Scientist: The target is a YkgJ family cysteine cluster protein from Bacteroidota, with this sequence: MKINSKQKDNYNKLREEIDSISAKLENEHKKHLSCKSGCDLCCMDYSIFPIEFFSILGELKKENFQPDTLEKNKSKNECIFLKDHRCSIYPFRPIICRTHGLPLLYANNEGEWELSACELNFTKFNFEEFTVDNTFPQDKFNSKLYLLNKEFITQLNNNSFSEFDLIPIKDLIKQL

The starting design is a 64-residue minibinder: MKKYTRKEIFEILKEYLEEDYGIKPGPTFLVNYLIEEMGADDKEFDSPEEVIEIAKKELEKLKQ

This is the structural model for those sequences.
């Protein structure tokens, strides 16, 4: 399965928009973030939409990524690309990995606002000061990613995926 | 004009996305995104059809 250049461009624009917002929020909340090089508490074996999976797969093939350099004997829920407390595919991280540590604002199934943040962060911050303007707008970017993925799987024209299917990140090494 | 509750707007948009827009059940984040971008908590609407027409405009912005 292969992502076309327009789909790849649209996915890249989404990642760039997220990185821009994440950089702004990281700077704004700098004193309340404990995240630094070597922190790996959020590096778990996530599953991602097919559009992300095949985009990252293409990037890894282009870079001639060598899966035999990865650490062996990882725990079940640990990200396969975590090596020496660092991400081996950092430039090509899926979107879920680009907002780690930030205060994520989203609505639950009942329409109530929820805030998610790493337990090491914001330990002395007054949570009542979180607003839509100083949090990551999770629902907006989940919606953009969902729509990009739906377009991608529709254009595959082979019924390999439904619109809600996710692929484990670890499956990338099976296709390299 | 009527003041719809957040729950009523949620159901109107969910039904639209599932039946008319062609999205399978479960896109709660898309419904919640639309509610926020429309300012639905602070507005009155003439009808469910108006809610849907405004939501269509917001969806077109997302595709750009």
């Amino acid at each position: 399965m292969k992502i076309n250049s327009k789909q790849k461009d649209n996915y890249n624009k989404l990642r760039e928009e997220i990185d821009s917002i994440s950089a702004k929020l990281e700077n704004e909340h700098k004193k309340h973030l404990s995240c630094k090089s070597g922190c790996d508490l959020c590096c778990m074996d996530y599953s991602i939409f097919p559009i992300e999976f095949f985009s990252i797969l293409g990037e890894l093939k282009k870079e001639n990524f060598q899966p035999d350099t990865l650490e062996k004997n990882k725990s079940k829920n640990e990200c396969i690309f975590l090596k020496d407390h660092r991400c081996s595919i950092y430039p090509f991280r899926p979107i879920i990995c680009r907002t780690h540590g930030l205060p994520l604002l989203y609505a639950n199934n009942e329409g109530e606002w929820e805030l998610s943040a790493c337990e090491l962060n914001f330990t002395k911050f007054n949570f009542e000061e979180f607003t839509v303007d100083n949090t990551f707008p999770q629902d907006k970017f989940n919606s953009k990613l969902y729509l990009l993925n739906k377009e991608f799987i529709t254009q595959l024209n082979n019924n390999s995926f439904s619109e809600f299917d996710l692929i484990p990140i670890k499956d990338l090494i099976k296709q390299l | 004009m009527k003041k719809y509750t957040r729950k009523e707007i949620f159901e109107i948009l969910k039904e639209y996305l599932e039946e008319d827009y062609g999205i399978k059940p479960g896109p709660t984040f898309l419904v919640n995104y639309l509610i926020e971008e429309m300012g639905a908590d602070d507005k009155e609407f003439d009808s469910p059809e108006e809610v849907i027409e405004i939501a269509k405009k917001e969806l077109e912005k997302l595709k750009q």

Where does it sit?

Colleague: Against a target helix spanning Asp139 to Lys150, the strand and loop residues from Ala107 to Trp113, and a loop bearing Glu163 and Phe164. Residues numbered above 100 are always the target's, and the others we discuss are the binder's. Every structure and outcome here comes from a model that predicts and scores the interface, with nothing measured.

Scientist: What happens with F29I and Y33Q, in the binder's second helix?

Colleague: The pair ranks lower than the start. Phe29 lies against the target's Asp139, Asn142, Ser143 and Tyr146, and Tyr33 against Asp139 and Lys140. With both rings gone, the binder cannot be placed reliably, though neither edit can be blamed alone.

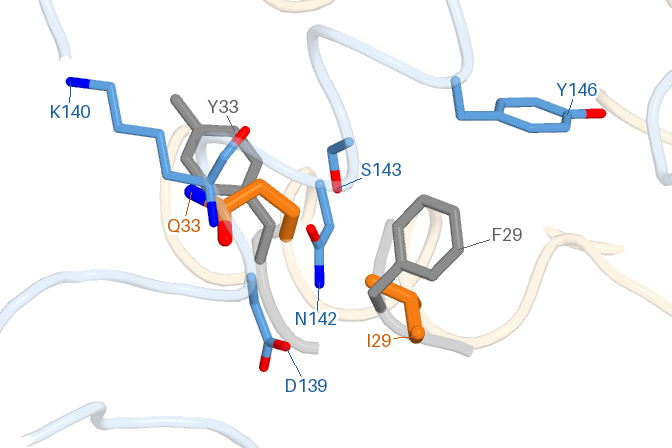
F29I and Y33Q near Asp139, Lys140 and Tyr146, with old side chains gray, new ones orange and target residues blue. Dashes in these pictures mark polar contacts in a single prediction; the discussion ignores those that don't recur across predictions.

Scientist: And Y21F with Y33D?

Colleague: That ranks higher and becomes the best design so far. In the first helix, Tyr21 only grazes Leu147 and Lys150, whereas Phe21 rests on Tyr146. Asp33 keeps the Lys140 contact and hydrogen-bonds to Ser143. Its negative charge may suit that lysine, but either edit could be responsible.

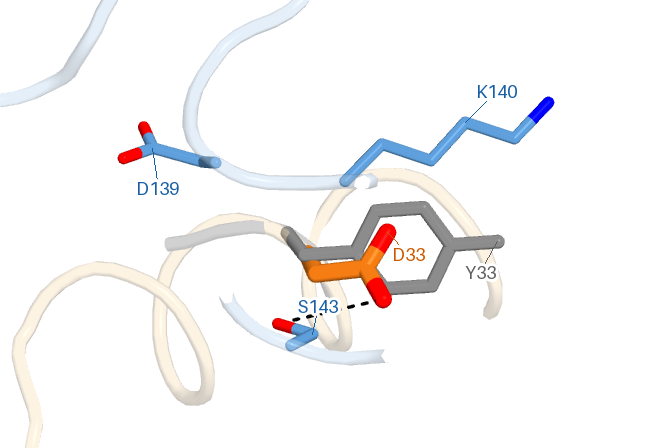
Y33D beside target Asp139, Lys140 and Ser143.

Scientist: Building on that, what about K7S?

Colleague: It is inferior by the score. Lys7, in the first helix, forms a salt bridge with the target's Glu110. Short, neutral serine makes no lasting contact, which probably explains the drop.

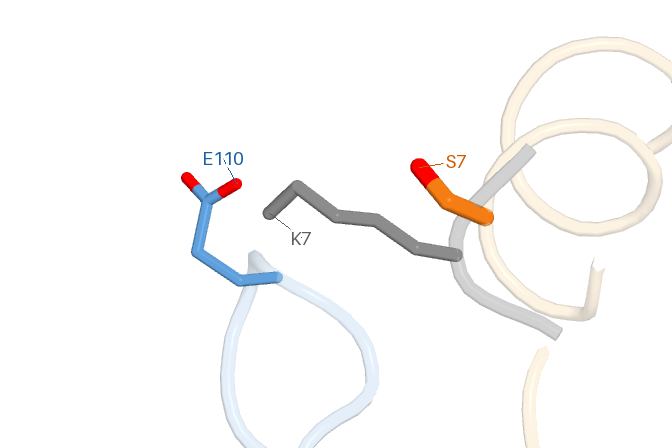
K7S with target Glu110.

Scientist: How about K7Y with K14N?

Colleague: This trial also ranks lower. The salt bridge disappears, as does the hydrogen bond from Lys14, on the same helix, to the Asn109 backbone. Neither replacement engages the target, so the lysines' charge and reach seem useful in this design.

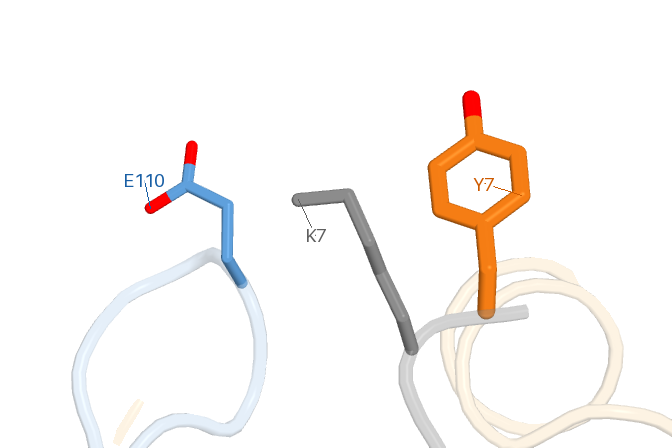
K7Y with target Glu110.

Scientist: What does G26A do?

Colleague: It ranks far higher and is carried forward. Neither residue at this loop position holds a target contact. Elsewhere, Ile23 gains packing against Tyr146 and Lys150, Arg6 moves from Trp113 to Gly111, and Phe10 leaves Asn109 and Glu110. Alanine restricts the backbone more than glycine and may steady the loop, but that is an inference.

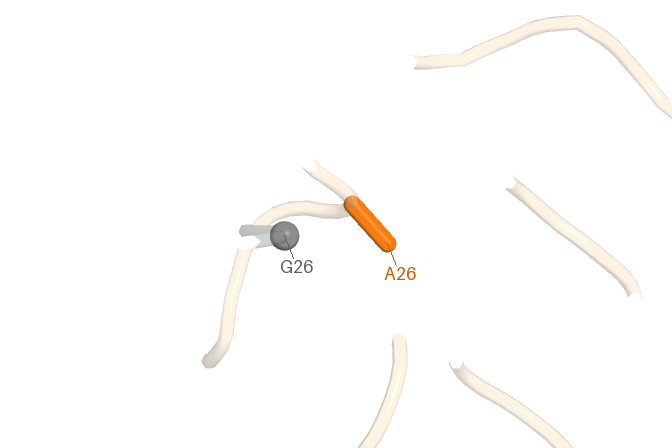
G26A, with no target residue near enough to draw.

Scientist: And K24H with F29Y?

Colleague: They are inferior by the score to the best design so far. Loop residue 24 only brushes Glu163 and Phe164 either way. Tyr29 keeps the neighbours of Phe29 but loses its backbone hydrogen bond to Ser143, perhaps because the added hydroxyl shifts the fit.

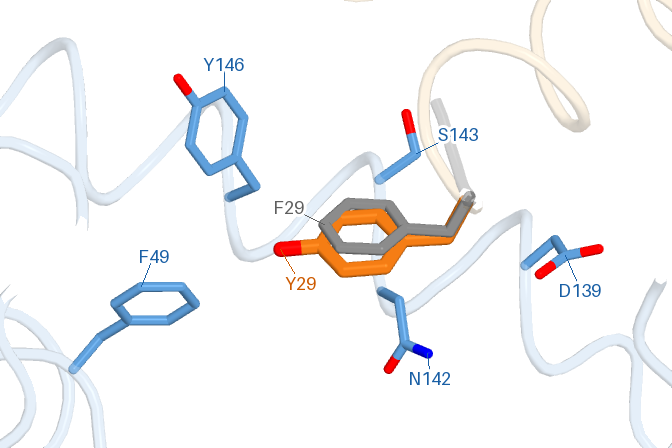
F29Y among target Asp139, Asn142, Ser143 and Tyr146.

Scientist: What about I35V and F45Y?

Colleague: The ranking is essentially unchanged, so neither is kept. Position 35 in the second helix and position 45 in a loop have no persistent target contact before or after.

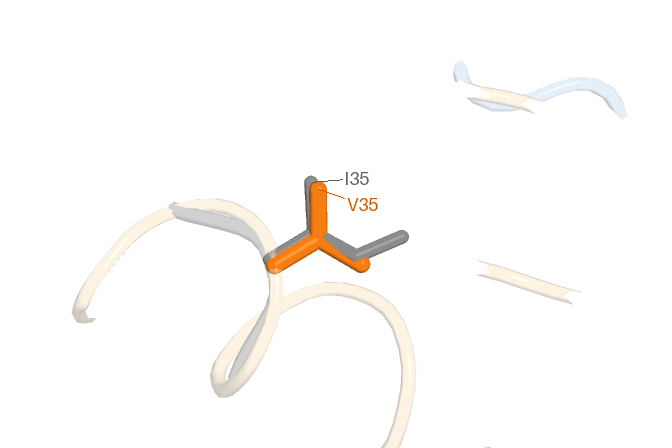
I35V, with no target residue close enough to show.

Scientist: How do P25I and N32S fare?

Colleague: They rank lower. Ile25 meets Phe164 from the loop, as proline does. Asn32, in the second helix, rests on Ala107 and hydrogen-bonds to the backbone of Ala107 and Asn108, while Ser32 merely skims Ala107 and Asp139. Serine is probably too short to replace the amide.

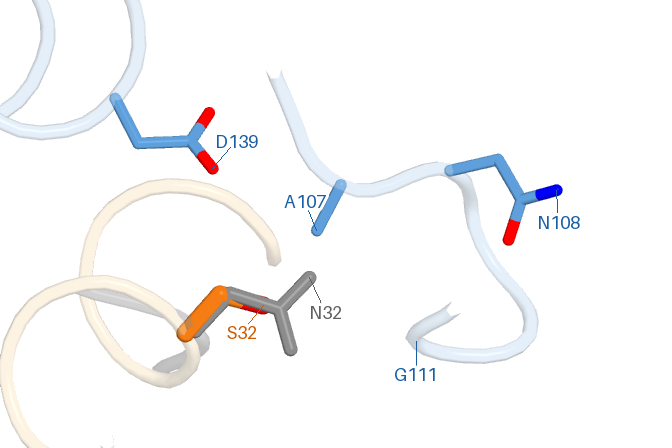
N32S near target Ala107, Asn108 and Asp139.

Scientist: Suppose D33Y restores the tyrosine, alongside P48I?

Colleague: The result is inferior by the score. Tyr33 touches Asp139 and Lys140, as Asp33 now does, and position 48 in the third helix stays off the target. The contacts don't explain the decline.

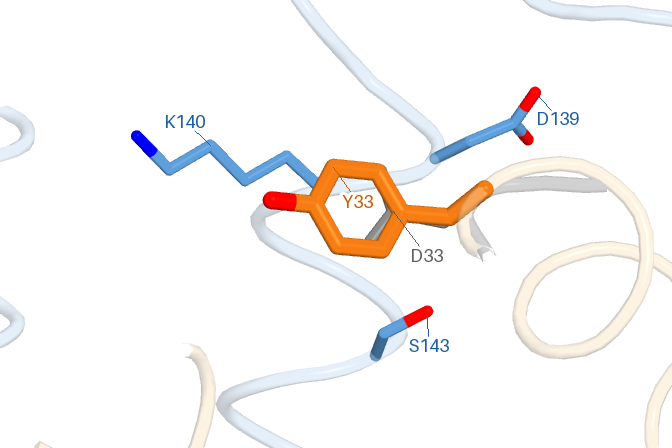
D33Y beside target Asp139, Lys140 and Ser143.

Scientist: And D33Y with P27Q?

Colleague: Again the design ranks lower. In the loop, Gln27 keeps proline's contact with Tyr146 and adds Phe164, while residue 33 keeps its partners. Losing the negative charge or proline's stiffness might outweigh the extra packing.

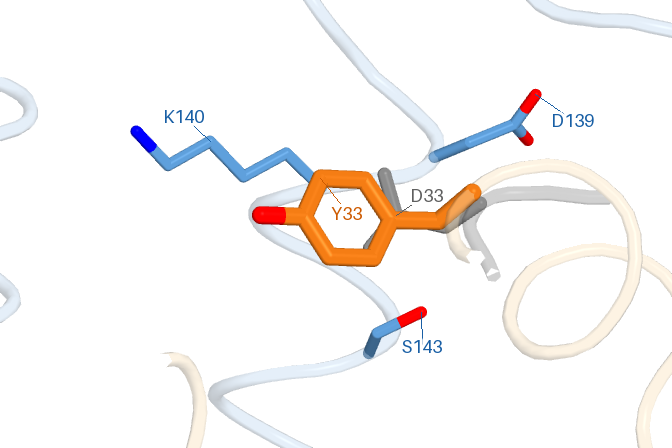
D33Y with target Asp139, Lys140 and Ser143.

Scientist: What comes of R6E with L30A?

Colleague: It ranks far lower. Beforehand, Arg6 in the first helix touches Gly111, and Leu30 in the second meets the target's Leu147. Afterwards, no dependable binding arrangement is predicted. The reversed charge, the smaller hydrophobic side chain or both could be the cause.

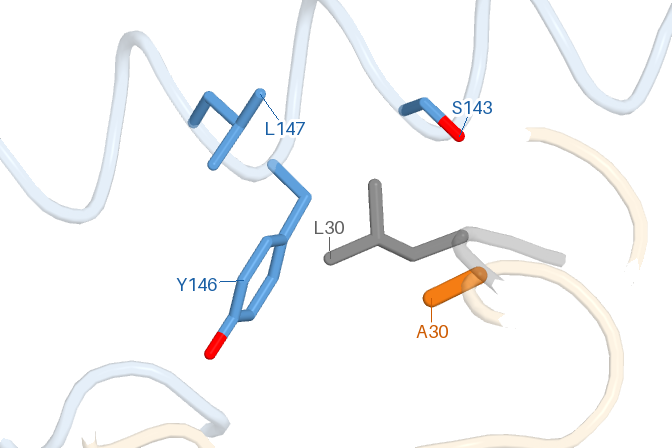
L30A, overlaid on the earlier design's pose, near target Ser143, Tyr146 and Leu147.

Scientist: And L30P with D42E?

Colleague: That pair is far inferior by the score, and the binder's placement becomes uncertain. Asp42 is a loop residue with no stable target contact, so suspicion falls on Pro30, which removes the leucine facing Leu147 and could distort the helix.

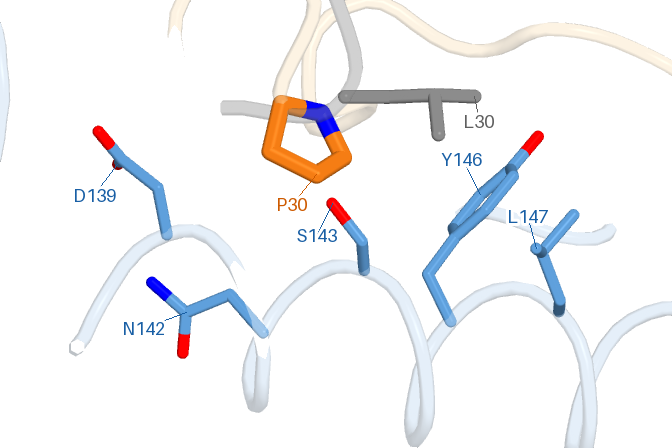
L30P, overlaid on the earlier design's pose, near target Ser143, Tyr146 and Leu147.

Scientist: What about F21E with F45Y?

Colleague: This is superior by the score, and both edits join the best design so far. Phe21 by now only grazes Lys150, as does Glu21, and Tyr45 stays off the target. Elsewhere, Lys63 gains contact with Leu147. Glutamate may be attracted to Lys150, but no salt bridge appears and its effect isn't isolated.

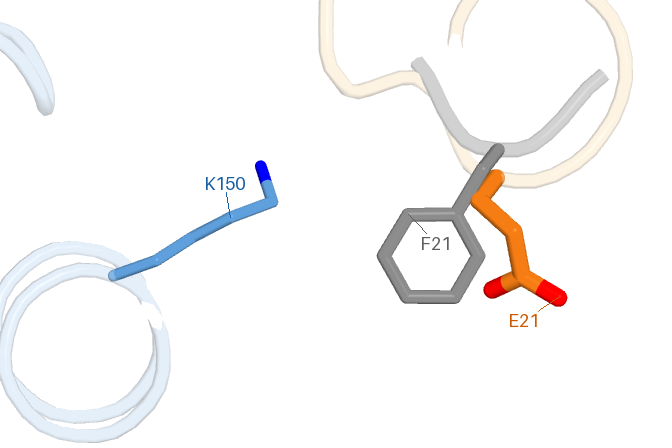
F21E near target Lys150.

Scientist: From there, E21W and D33Y?

Colleague: They rank far lower. Trp21 reaches Leu147, but Leu59 and Lys63 in the third helix lose it, suggesting that the bulky ring displaces them. Tyr33 keeps the same neighbours without aspartate's charge.

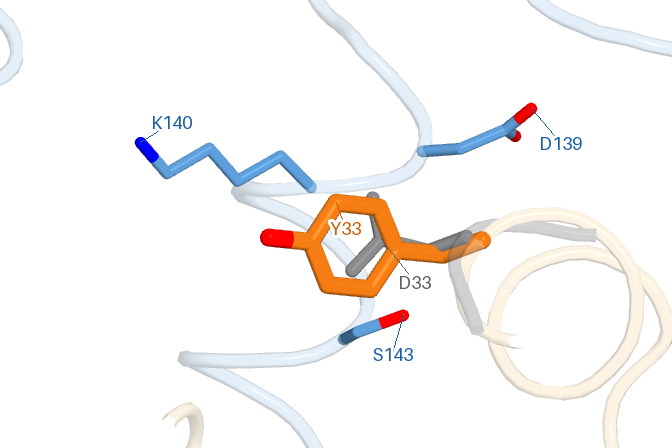
D33Y alongside target Asp139, Lys140 and Ser143.

Scientist: How does T28S do with D33Y?

Colleague: By the score, it is inferior. Thr28, in the second helix, packs against Asn109 and hydrogen-bonds to it, while serine hardly reaches it. Threonine's methyl may help orient its hydroxyl. Asn32 also loses its bond to Ala107, and Tyr33 may contribute despite unchanged partners.

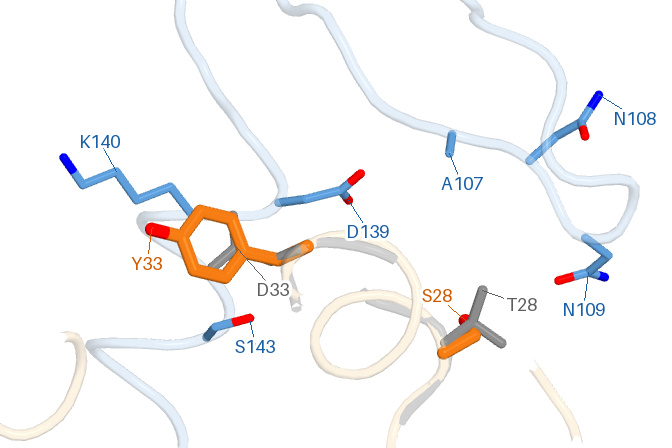
T28S and D33Y with target Ala107, Asn109, Asp139 and Lys140.

Scientist: And F29K?

Colleague: It ranks far lower. A flexible, charged chain replaces the ring lying along the target helix from Asp139 to Tyr146, and no trustworthy pose remains. This lone edit points directly to the importance of Phe29.

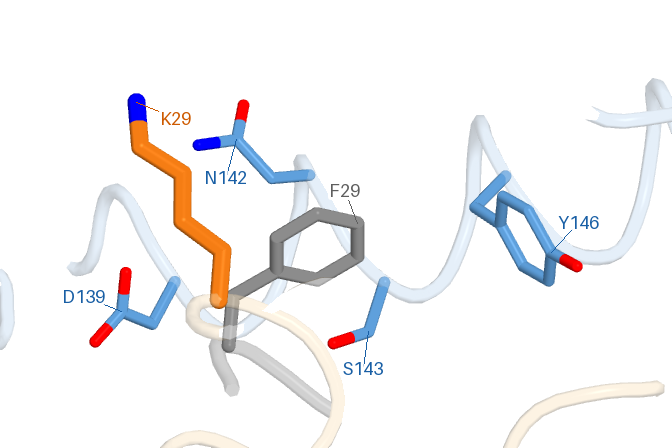
F29K among target Asp139, Asn142, Ser143 and Tyr146.

Scientist: Which design is best overall?

Colleague: The one carrying Y21E, G26A, Y33D and F45Y, which ranks far higher than the start and has a confidently predicted interface: MKKYTRKEIFEILKEYLEEDEGIKPAPTFLVNDLIEEMGADDKEYDSPEEVIEIAKKELEKLKQ

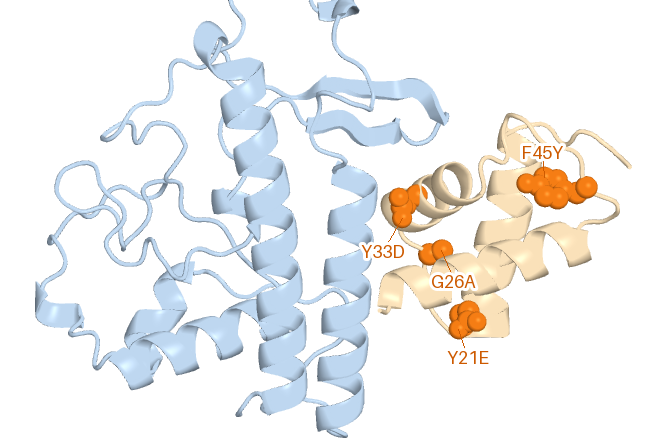
The final complex, with the target pale blue, the binder pale orange and side chains that differ from the start as orange spheres.

Scientist: So what does this target want from a binder?

Colleague: The predictions favor an interface built on the binder's second helix: phenylalanine at 29 against the target helix, leucine at 30 on Leu147, and Thr28 and Asn32 hydrogen-bonding to the stretch from Ala107 to Asn109. Around these, Ile23, Pro25 and Pro27 supply nonpolar packing on Tyr146 and Phe164, while Leu59, Leu62 and Lys63 cover Leu147.

They also favor alanine over glycine at 26 and, less certainly, acidic residues at 33 and 21 near the target's lysines. Avoid lysine at 29. Paired edits also argue against other replacements for Phe29, alanine or proline at 30, serine at 28 or 32, tryptophan at 21, and a return to tyrosine at 33.